Q: The target is an AbrB/MazE/SpoVT family DNA-binding domain-containing protein from the Bacteroidota/Chlorobiota group.

Target sequence: MATRKRKGMWIKNSSTKPVAIEMATRKVSLSPGQKLLISAEEVRDTTLRANLQVRAISIVRPSSDEEEEALQRYLAGDGPEVAAPEEDVPDPEEL

Starting minibinder: GLSEREREERLREAEEFYRLLVEIIGEREQARFVRSAREGGPEDADYAARNLYYLALYFAGPDDEESWSPERRRKLERLRAAIRRYERRKAQ

Co-folded model of the target and the binder:
């Protein structure tokens, strides 16, 4: 794969309580079950990773290049917030 | 859901990713993540393996690979091998 850049991630609040994450780039709040796209830079954030460690959030999937570009436009004030993905793959634990 | 055998498999995957990530980037923040998986049931182990897999994908990205020493490149190769093993299991 010629793509060498690290990618952002869709994360989800997998707990039953609101989660607030103060990353170096921005502060975000997630309601239970809410998804949020974070940038490749934000994946390295130690506060974000601490929330993964205590299972407050989980990673849904990596972003696409298009989603990363849209996120950068949003963060720069030049575009709309990136919409959460539709259900991509059924959760097999139901089966 | 997942069986106890599957729980053990997922836990081994999570522990392997954790150890390799510590070796590669020196970060130990994920220790409690693995500890919580050990203390939980099969879904907790699957959760840990899946999330550590995504972190492994992130840190196995070779955007600065040419700057790595031969030792770090070898560690990267081991992380990538672990990633491929996980992906093969998921594809089954």

A: All structures and binding effects here are computed predictions, not experimental measurements.

Q: What does Y47F do to the binder?

A: Tyr47, in helix 3, rests against target Arg55 and Ser58 and hydrogen-bonds to the backbone of target Ile57. The candidate is predicted to bind better than the start and becomes the best design so far. Phe47 keeps the packing without the hydrogen bond, suggesting that the ring matters more than the hydroxyl. Binder Pro62 also loses contact with target Arg4, and binder Asp63 its salt bridge to target Arg6, so contacts alone don't explain the gain.

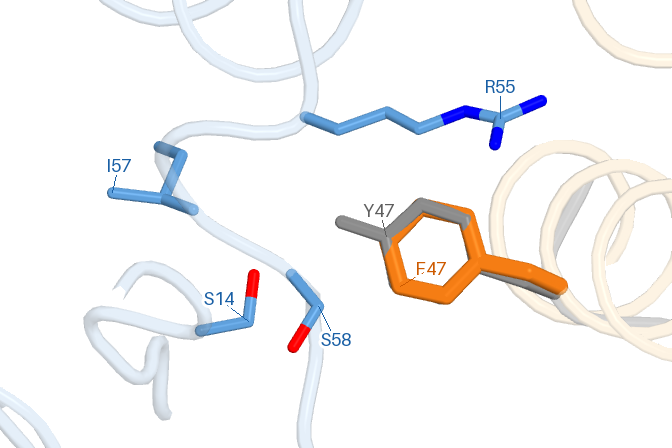
Y47F is shown with the old side chain gray, the new one orange, and target Ser14, Arg55, Ile57 and Ser58 blue. Each close-up shows one of several predicted models, with close polar atoms joined by dashes; only those that persist from model to model count as bonds in the text.

Q: With Phe47 kept, what about F33G+N51E?

A: Phe33, in helix 2, lies against target Gln53, while Asn51, in helix 3, touches target Ser58 and hydrogen-bonds to the backbone of target Ile59. Predicted binding is much weaker, with no reliable placement on the target. Glycine may loosen the helix, and glutamate lacks asparagine's side-chain hydrogen-bond donor; either could be responsible.

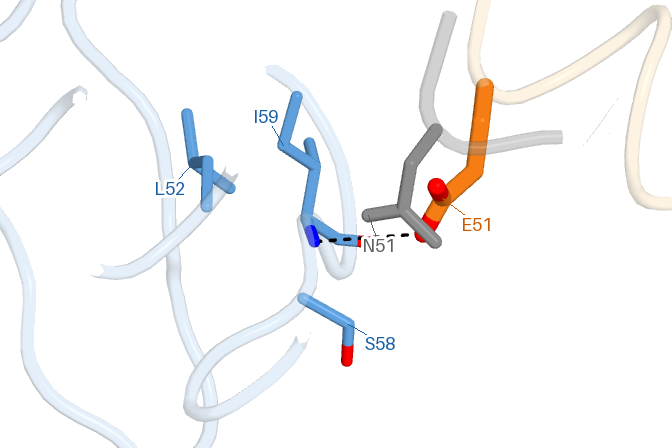
N51E is shown beside target Leu52, Ser58 and Ile59.

Q: And R50A+R72H?

A: Arg50, in helix 3, hydrogen-bonds to the backbone of target Ile59; Arg72, in helix 4, has no lasting target contact. This candidate is predicted to bind far worse. Its pose is uncertain, and losing the Arg50 bond is a plausible cause, though neither mutation is isolated.

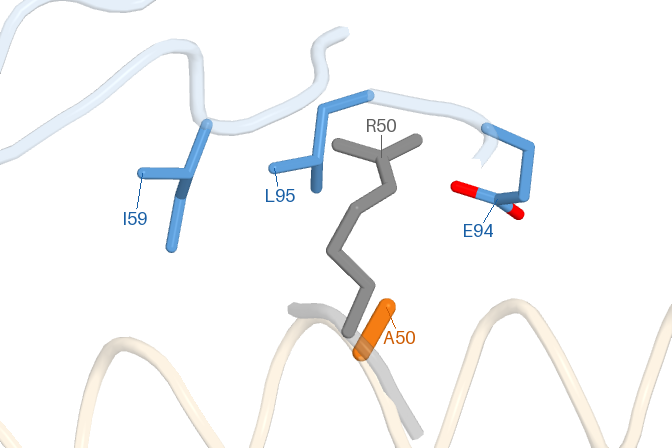
R50A is shown with target Ile59, Glu94 and Leu95.

Q: How does A37E+D44W fare?

A: Ala37, in helix 2, grazes target Arg55, with which Asp44, in helix 3, packs and forms a salt bridge. Predicted binding is far weaker, and no clear binding mode emerges. Tryptophan cannot replace the charge pair, and glutamate may crowd the space alanine occupies.

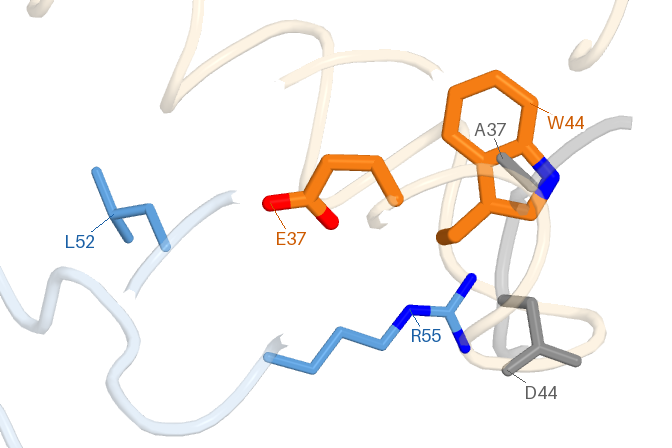
A37E+D44W is overlaid on the earlier design's pose, near target Leu52 and Arg55.

Q: What happens with E29A+Y58K?

A: Binder loop residue Glu29 makes a backbone hydrogen bond to target Gln53. Tyr58, in helix 3, nestles among target Arg6, Met9, Ala40, Val43 and Arg44, hydrogen-bonding with Arg6, Ala40 and Arg44. The pair is predicted to bind much worse, without a dependable pose. Putting a positive charge in place of a ring near two arginines is the likelier problem, but E29A may contribute.

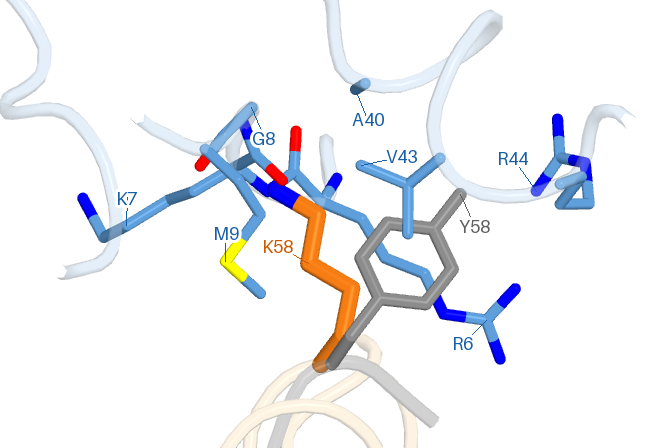
Y58K is overlaid on the earlier design's pose, among target Arg6, Met9, Ala40, Val43 and Arg44.

Q: What about Q30M?

A: Gln30, in that same binder loop, hydrogen-bonds to the backbone of target Arg49. With methionine, predicted binding is much weaker. The new contacts are unresolved, but methionine lacks the amide that probably anchors the loop.

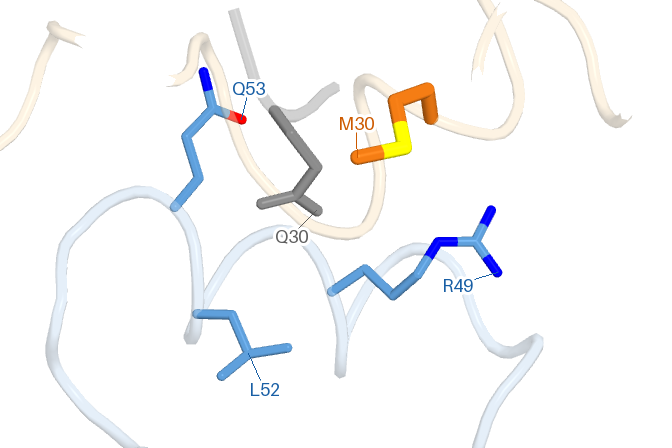
Q30M is overlaid on the earlier design's pose, beside target Arg49, Leu52 and Gln53.

Q: And F47V+L55F?

A: In helix 3, Phe47 contacts target Arg55 and Ser58, and Leu55 meets target Ile59. The candidate is predicted to bind far worse and cannot be placed reliably. Valine may offer too little surface at one position, or phenylalanine too much bulk at the other.

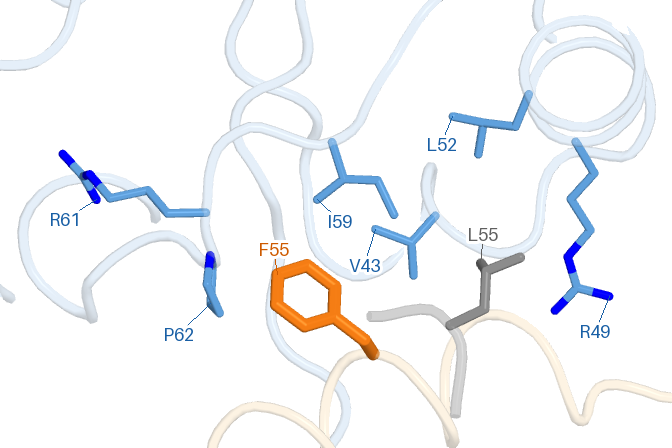
L55F is shown with target Val43, Arg49, Leu52 and Ile59.

Q: What does F33L do?

A: Binder Phe33 leans on target Gln53. Predicted binding is much weaker with leucine, and the pose is unsettled. In this sequence context, the smaller, branched side chain may fail to replace the ring's packing.

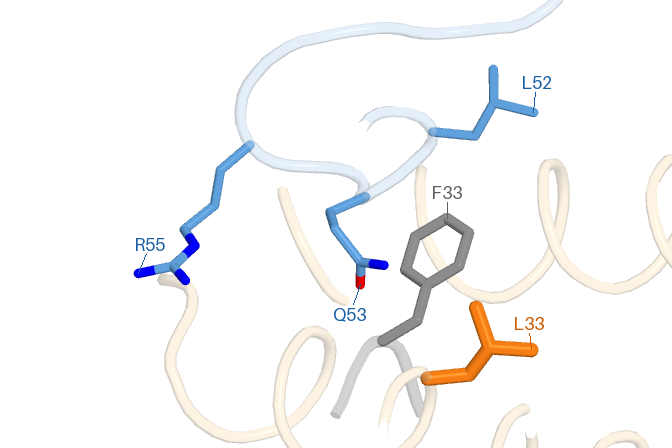
F33L is shown near target Leu52, Gln53 and Arg55.

Q: How about F59S+D63P?

A: Phe59, in helix 3, brushes target Arg6, Arg44 and Arg49, and Asp63, in the following loop, touches target Arg4. This candidate is predicted to bind worse. Ser59 grazes only Arg6 and Pro63 makes no stable contact, although binder Tyr54 gains packing with target Val60. Reduced contact with these arginines and the loss of a negative charge may both matter.

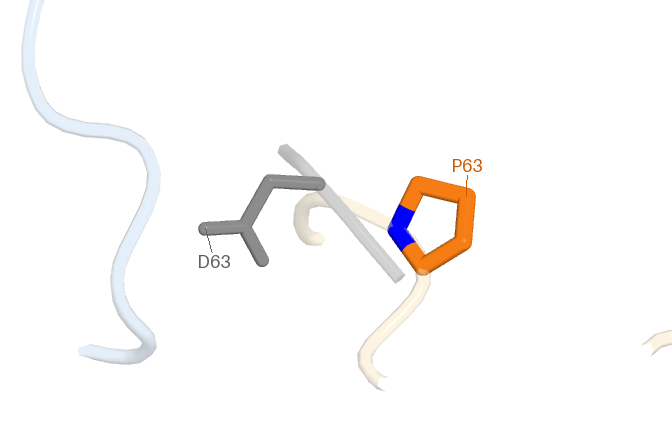
D63P is shown with the old binder laid onto the new pose and no target residue close enough to draw.

Q: What comes of L55W+Y58Q?

A: Binder Leu55 touches target Ile59, and binder Tyr58 fills the site around target Ala40, Val43 and Arg44. Predicted binding is far weaker, with no trustworthy pose. Tryptophan may be too large for the first site, while glutamine offers no aromatic surface for the second.

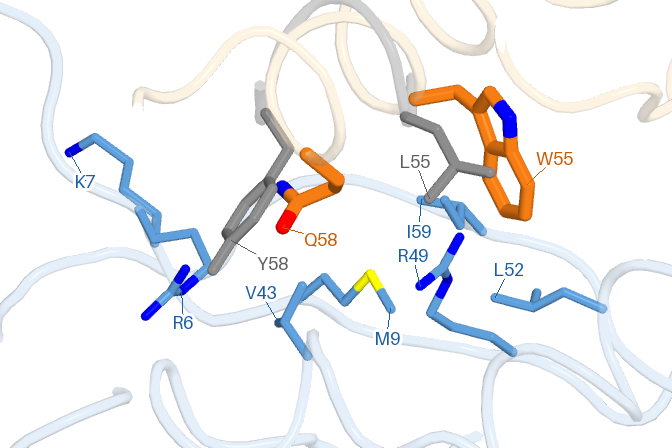
L55W+Y58Q is shown with target Arg6, Met9, Val43, Arg49, Leu52 and Ile59.

Q: And L55Y alone?

A: This again replaces the leucine against target Ile59. The candidate is predicted to bind worse. Its placement is uncertain, but a rigid ring with a polar tip probably suits this hydrophobic spot less well.

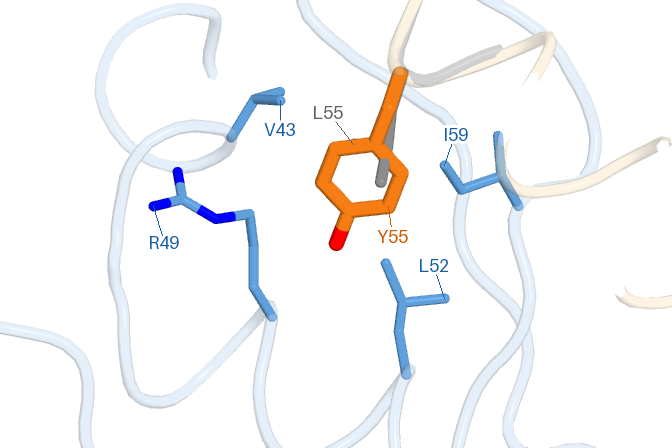
L55Y is overlaid on the earlier design's pose, near target Val43, Arg49, Leu52 and Ile59.

Q: What about R32M+F59L?

A: Arg32, in helix 2, lies along target Gln53, and binder Phe59 lightly contacts target Arg6, Arg44 and Arg49. Predicted binding is much weaker. With no reliable complex, the contacts don't reveal which mutation matters or why.

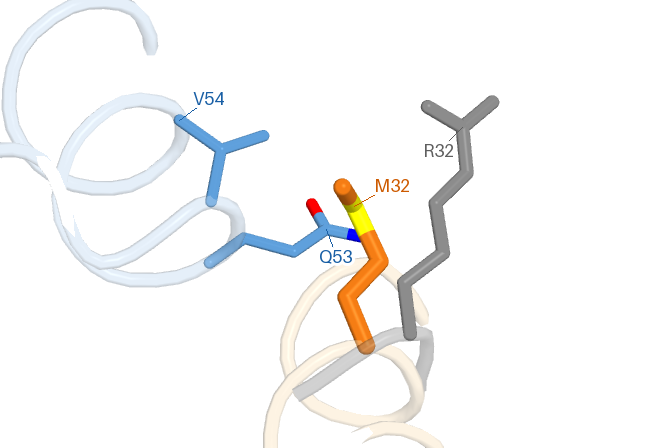
R32M is overlaid on the earlier design's pose, beside target Gln53 and Val54.

Q: How does Y58D fare?

A: Binder Tyr58 both packs and hydrogen-bonds in the site flanked by target Arg6 and Arg44. The aspartate candidate is predicted to bind far worse and has no clear pose. A complementary charge apparently cannot replace tyrosine's reach and broad ring.

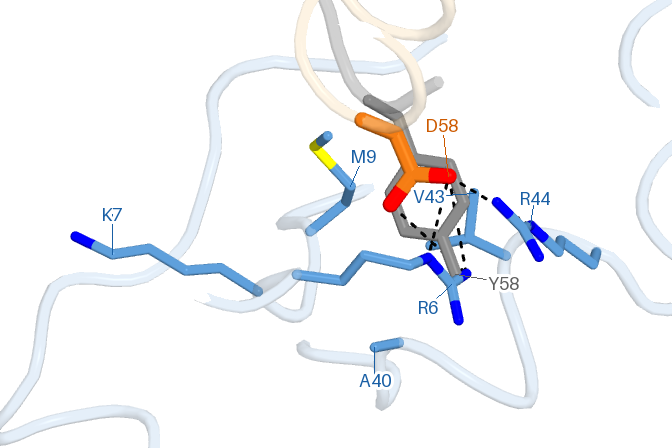
Y58D is shown among target Arg6, Met9, Ala40, Val43 and Arg44.

Q: And S36A?

A: Ser36, in helix 2, only just reaches target Arg55. Predicted binding is weaker, and the placement is uncertain. Alanine removes a hydroxyl, but so faint a contact doesn't explain the result.

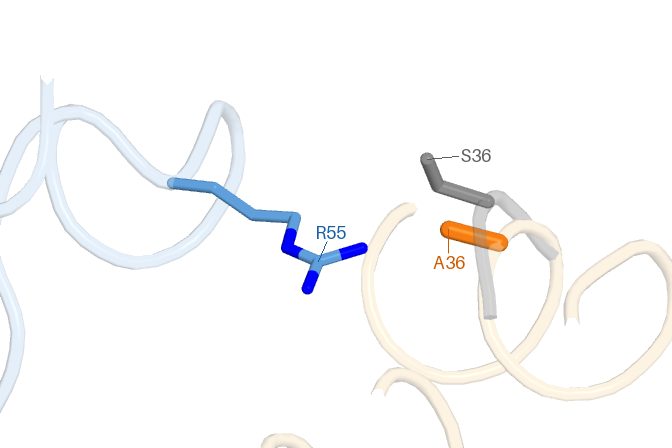
S36A is shown beside target Arg55.

Q: What does N51H do?

A: Binder Asn51 touches target Ser58 and hydrogen-bonds to the backbone of target Ile59. With histidine, the design is predicted to bind much worse. No firm pose emerges; the larger ring probably cannot reproduce the amide's bonding geometry so close to the target strand.

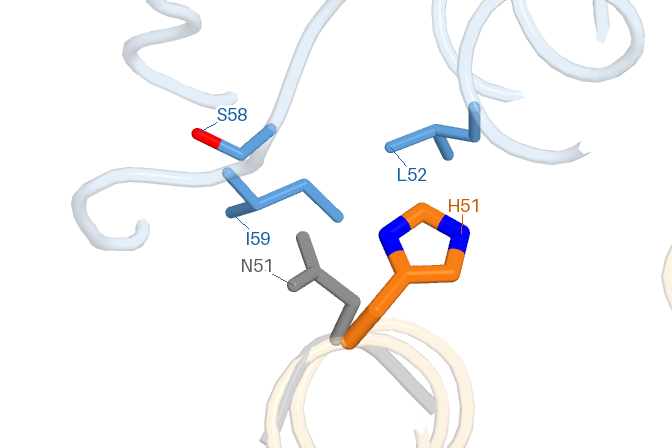
N51H is overlaid on the earlier design's pose, near target Leu52, Ser58 and Ile59.

Q: What happens with I25F+F33L?

A: Ile25, in helix 1, has no consistent target contact, and binder Phe33 rests on target Gln53. Predicted binding is much stronger, making this the best design so far.

Phe25 grazes target Arg6, while Leu33 packs against target Arg55 and makes a backbone hydrogen bond to target Gln53. The binder loop gains contacts too: Glu29 packs against target Arg49, and Gln30 meets target Leu52 and hydrogen-bonds to the backbone of target Gln53. Since F33L alone is predicted to bind far worse, I25F makes the difference in that background, perhaps by reseating the loop. Its effect without F33L is unknown.

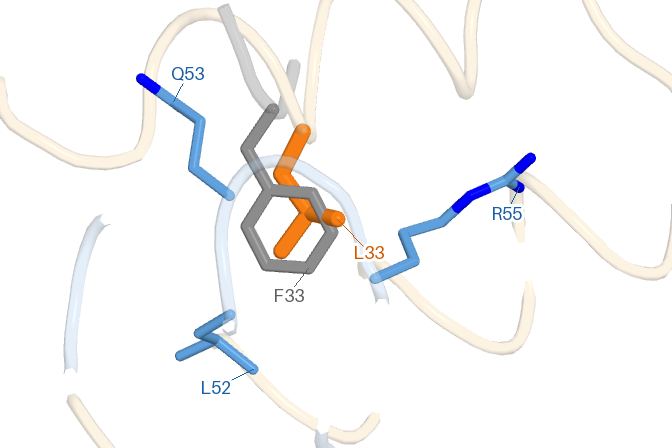
F33L is shown with target Leu52, Gln53 and Arg55.

Q: With that pair carried forward, what about E29G+L55M?

A: Binder Glu29 packs and forms a salt bridge with target Arg49, besides its backbone bond to target Gln53. Binder Leu55 sits against target Arg49, Leu52 and Ile59. The candidate is predicted to bind far worse. Gly29 keeps only the backbone bond, Met55 shifts to target Val43, and binder Gln30 loses its bonds to the backbones of target Arg49 and Gln53. A looser loop, the missing charge and altered packing could all contribute.

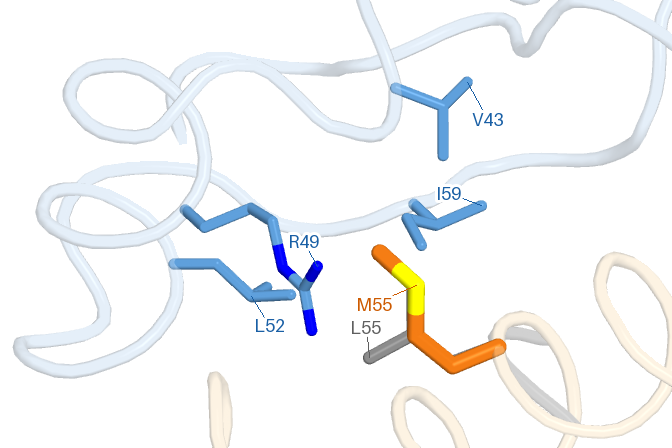
L55M is shown with target Val43, Arg49, Leu52 and Ile59.

Q: And E43I+F59S?

A: In helix 3, Glu43 has no regular target contact, and Phe59 makes a backbone hydrogen bond to target Arg6. Predicted binding is much weaker. Ile43 skims target Arg55 and Ser59 keeps the backbone bond, but binder Tyr58 loses its packing against target Ala40. The Phe59 ring may help position its neighbour, though E43I cannot be excluded as a cause.

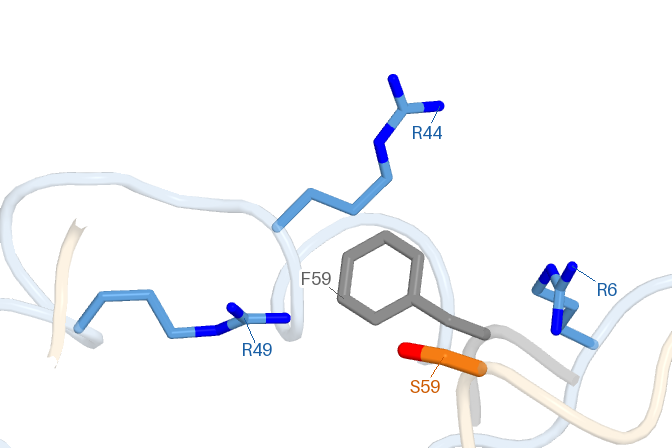
F59S is shown near target Arg6, Arg44 and Arg49.

Q: Which design comes out best overall?

A: Y47F+I25F+F33L, which is predicted to bind far better than the start and has a confidently modelled interface.

Its sequence: GLSEREREERLREAEEFYRLLVEIFGEREQARLVRSAREGGPEDADFAARNLYYLALYFAGPDDEESWSPERRRKLERLRAAIRRYERRKAQ

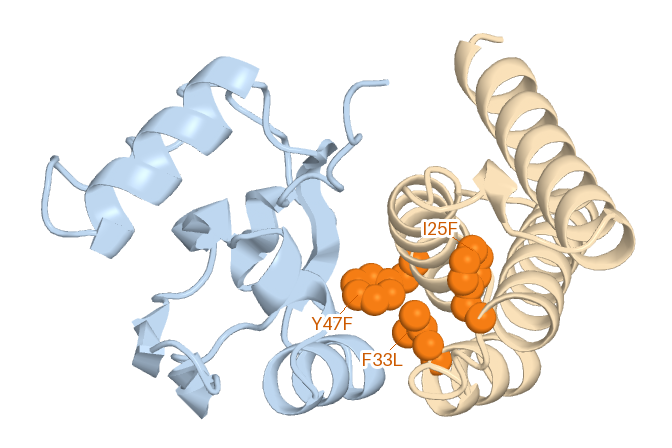
The whole final complex is shown with the target pale blue, the binder pale orange and the side chains changed by Y47F+I25F+F33L as orange spheres.

Q: What does this target want from a binder?

A: Along binder helix 3, the predictions favor tyrosine at 58 for packing and hydrogen bonds around target Arg6, Ala40 and Arg44, and leucine at 55 against target Leu52 and Ile59. They favor asparagine's small amide at 51 for the backbone of target Ile59, and phenylalanine at 47 against target Arg55 and Ser58. Binder Arg50 and Tyr54 add bonds to the backbone of target Val60.

Binder residues 29 to 33 hydrogen-bond with target Gln53, largely through backbone atoms, with glutamine favored over methionine at 30. Acidic side chains meet target arginines: binder Glu27 and Glu29 pair with Arg49, and binder Asp44 with Arg55. Binder Leu33 is favored only alongside Phe25.

The predictions argue against aspartate at binder position 58, tyrosine at 55, histidine at 51 and alanine at 36. Less directly, through paired mutations, they discourage other large rings at 55, removing the acids at 29 or 44, and shrinking binder Arg50 or Phe59.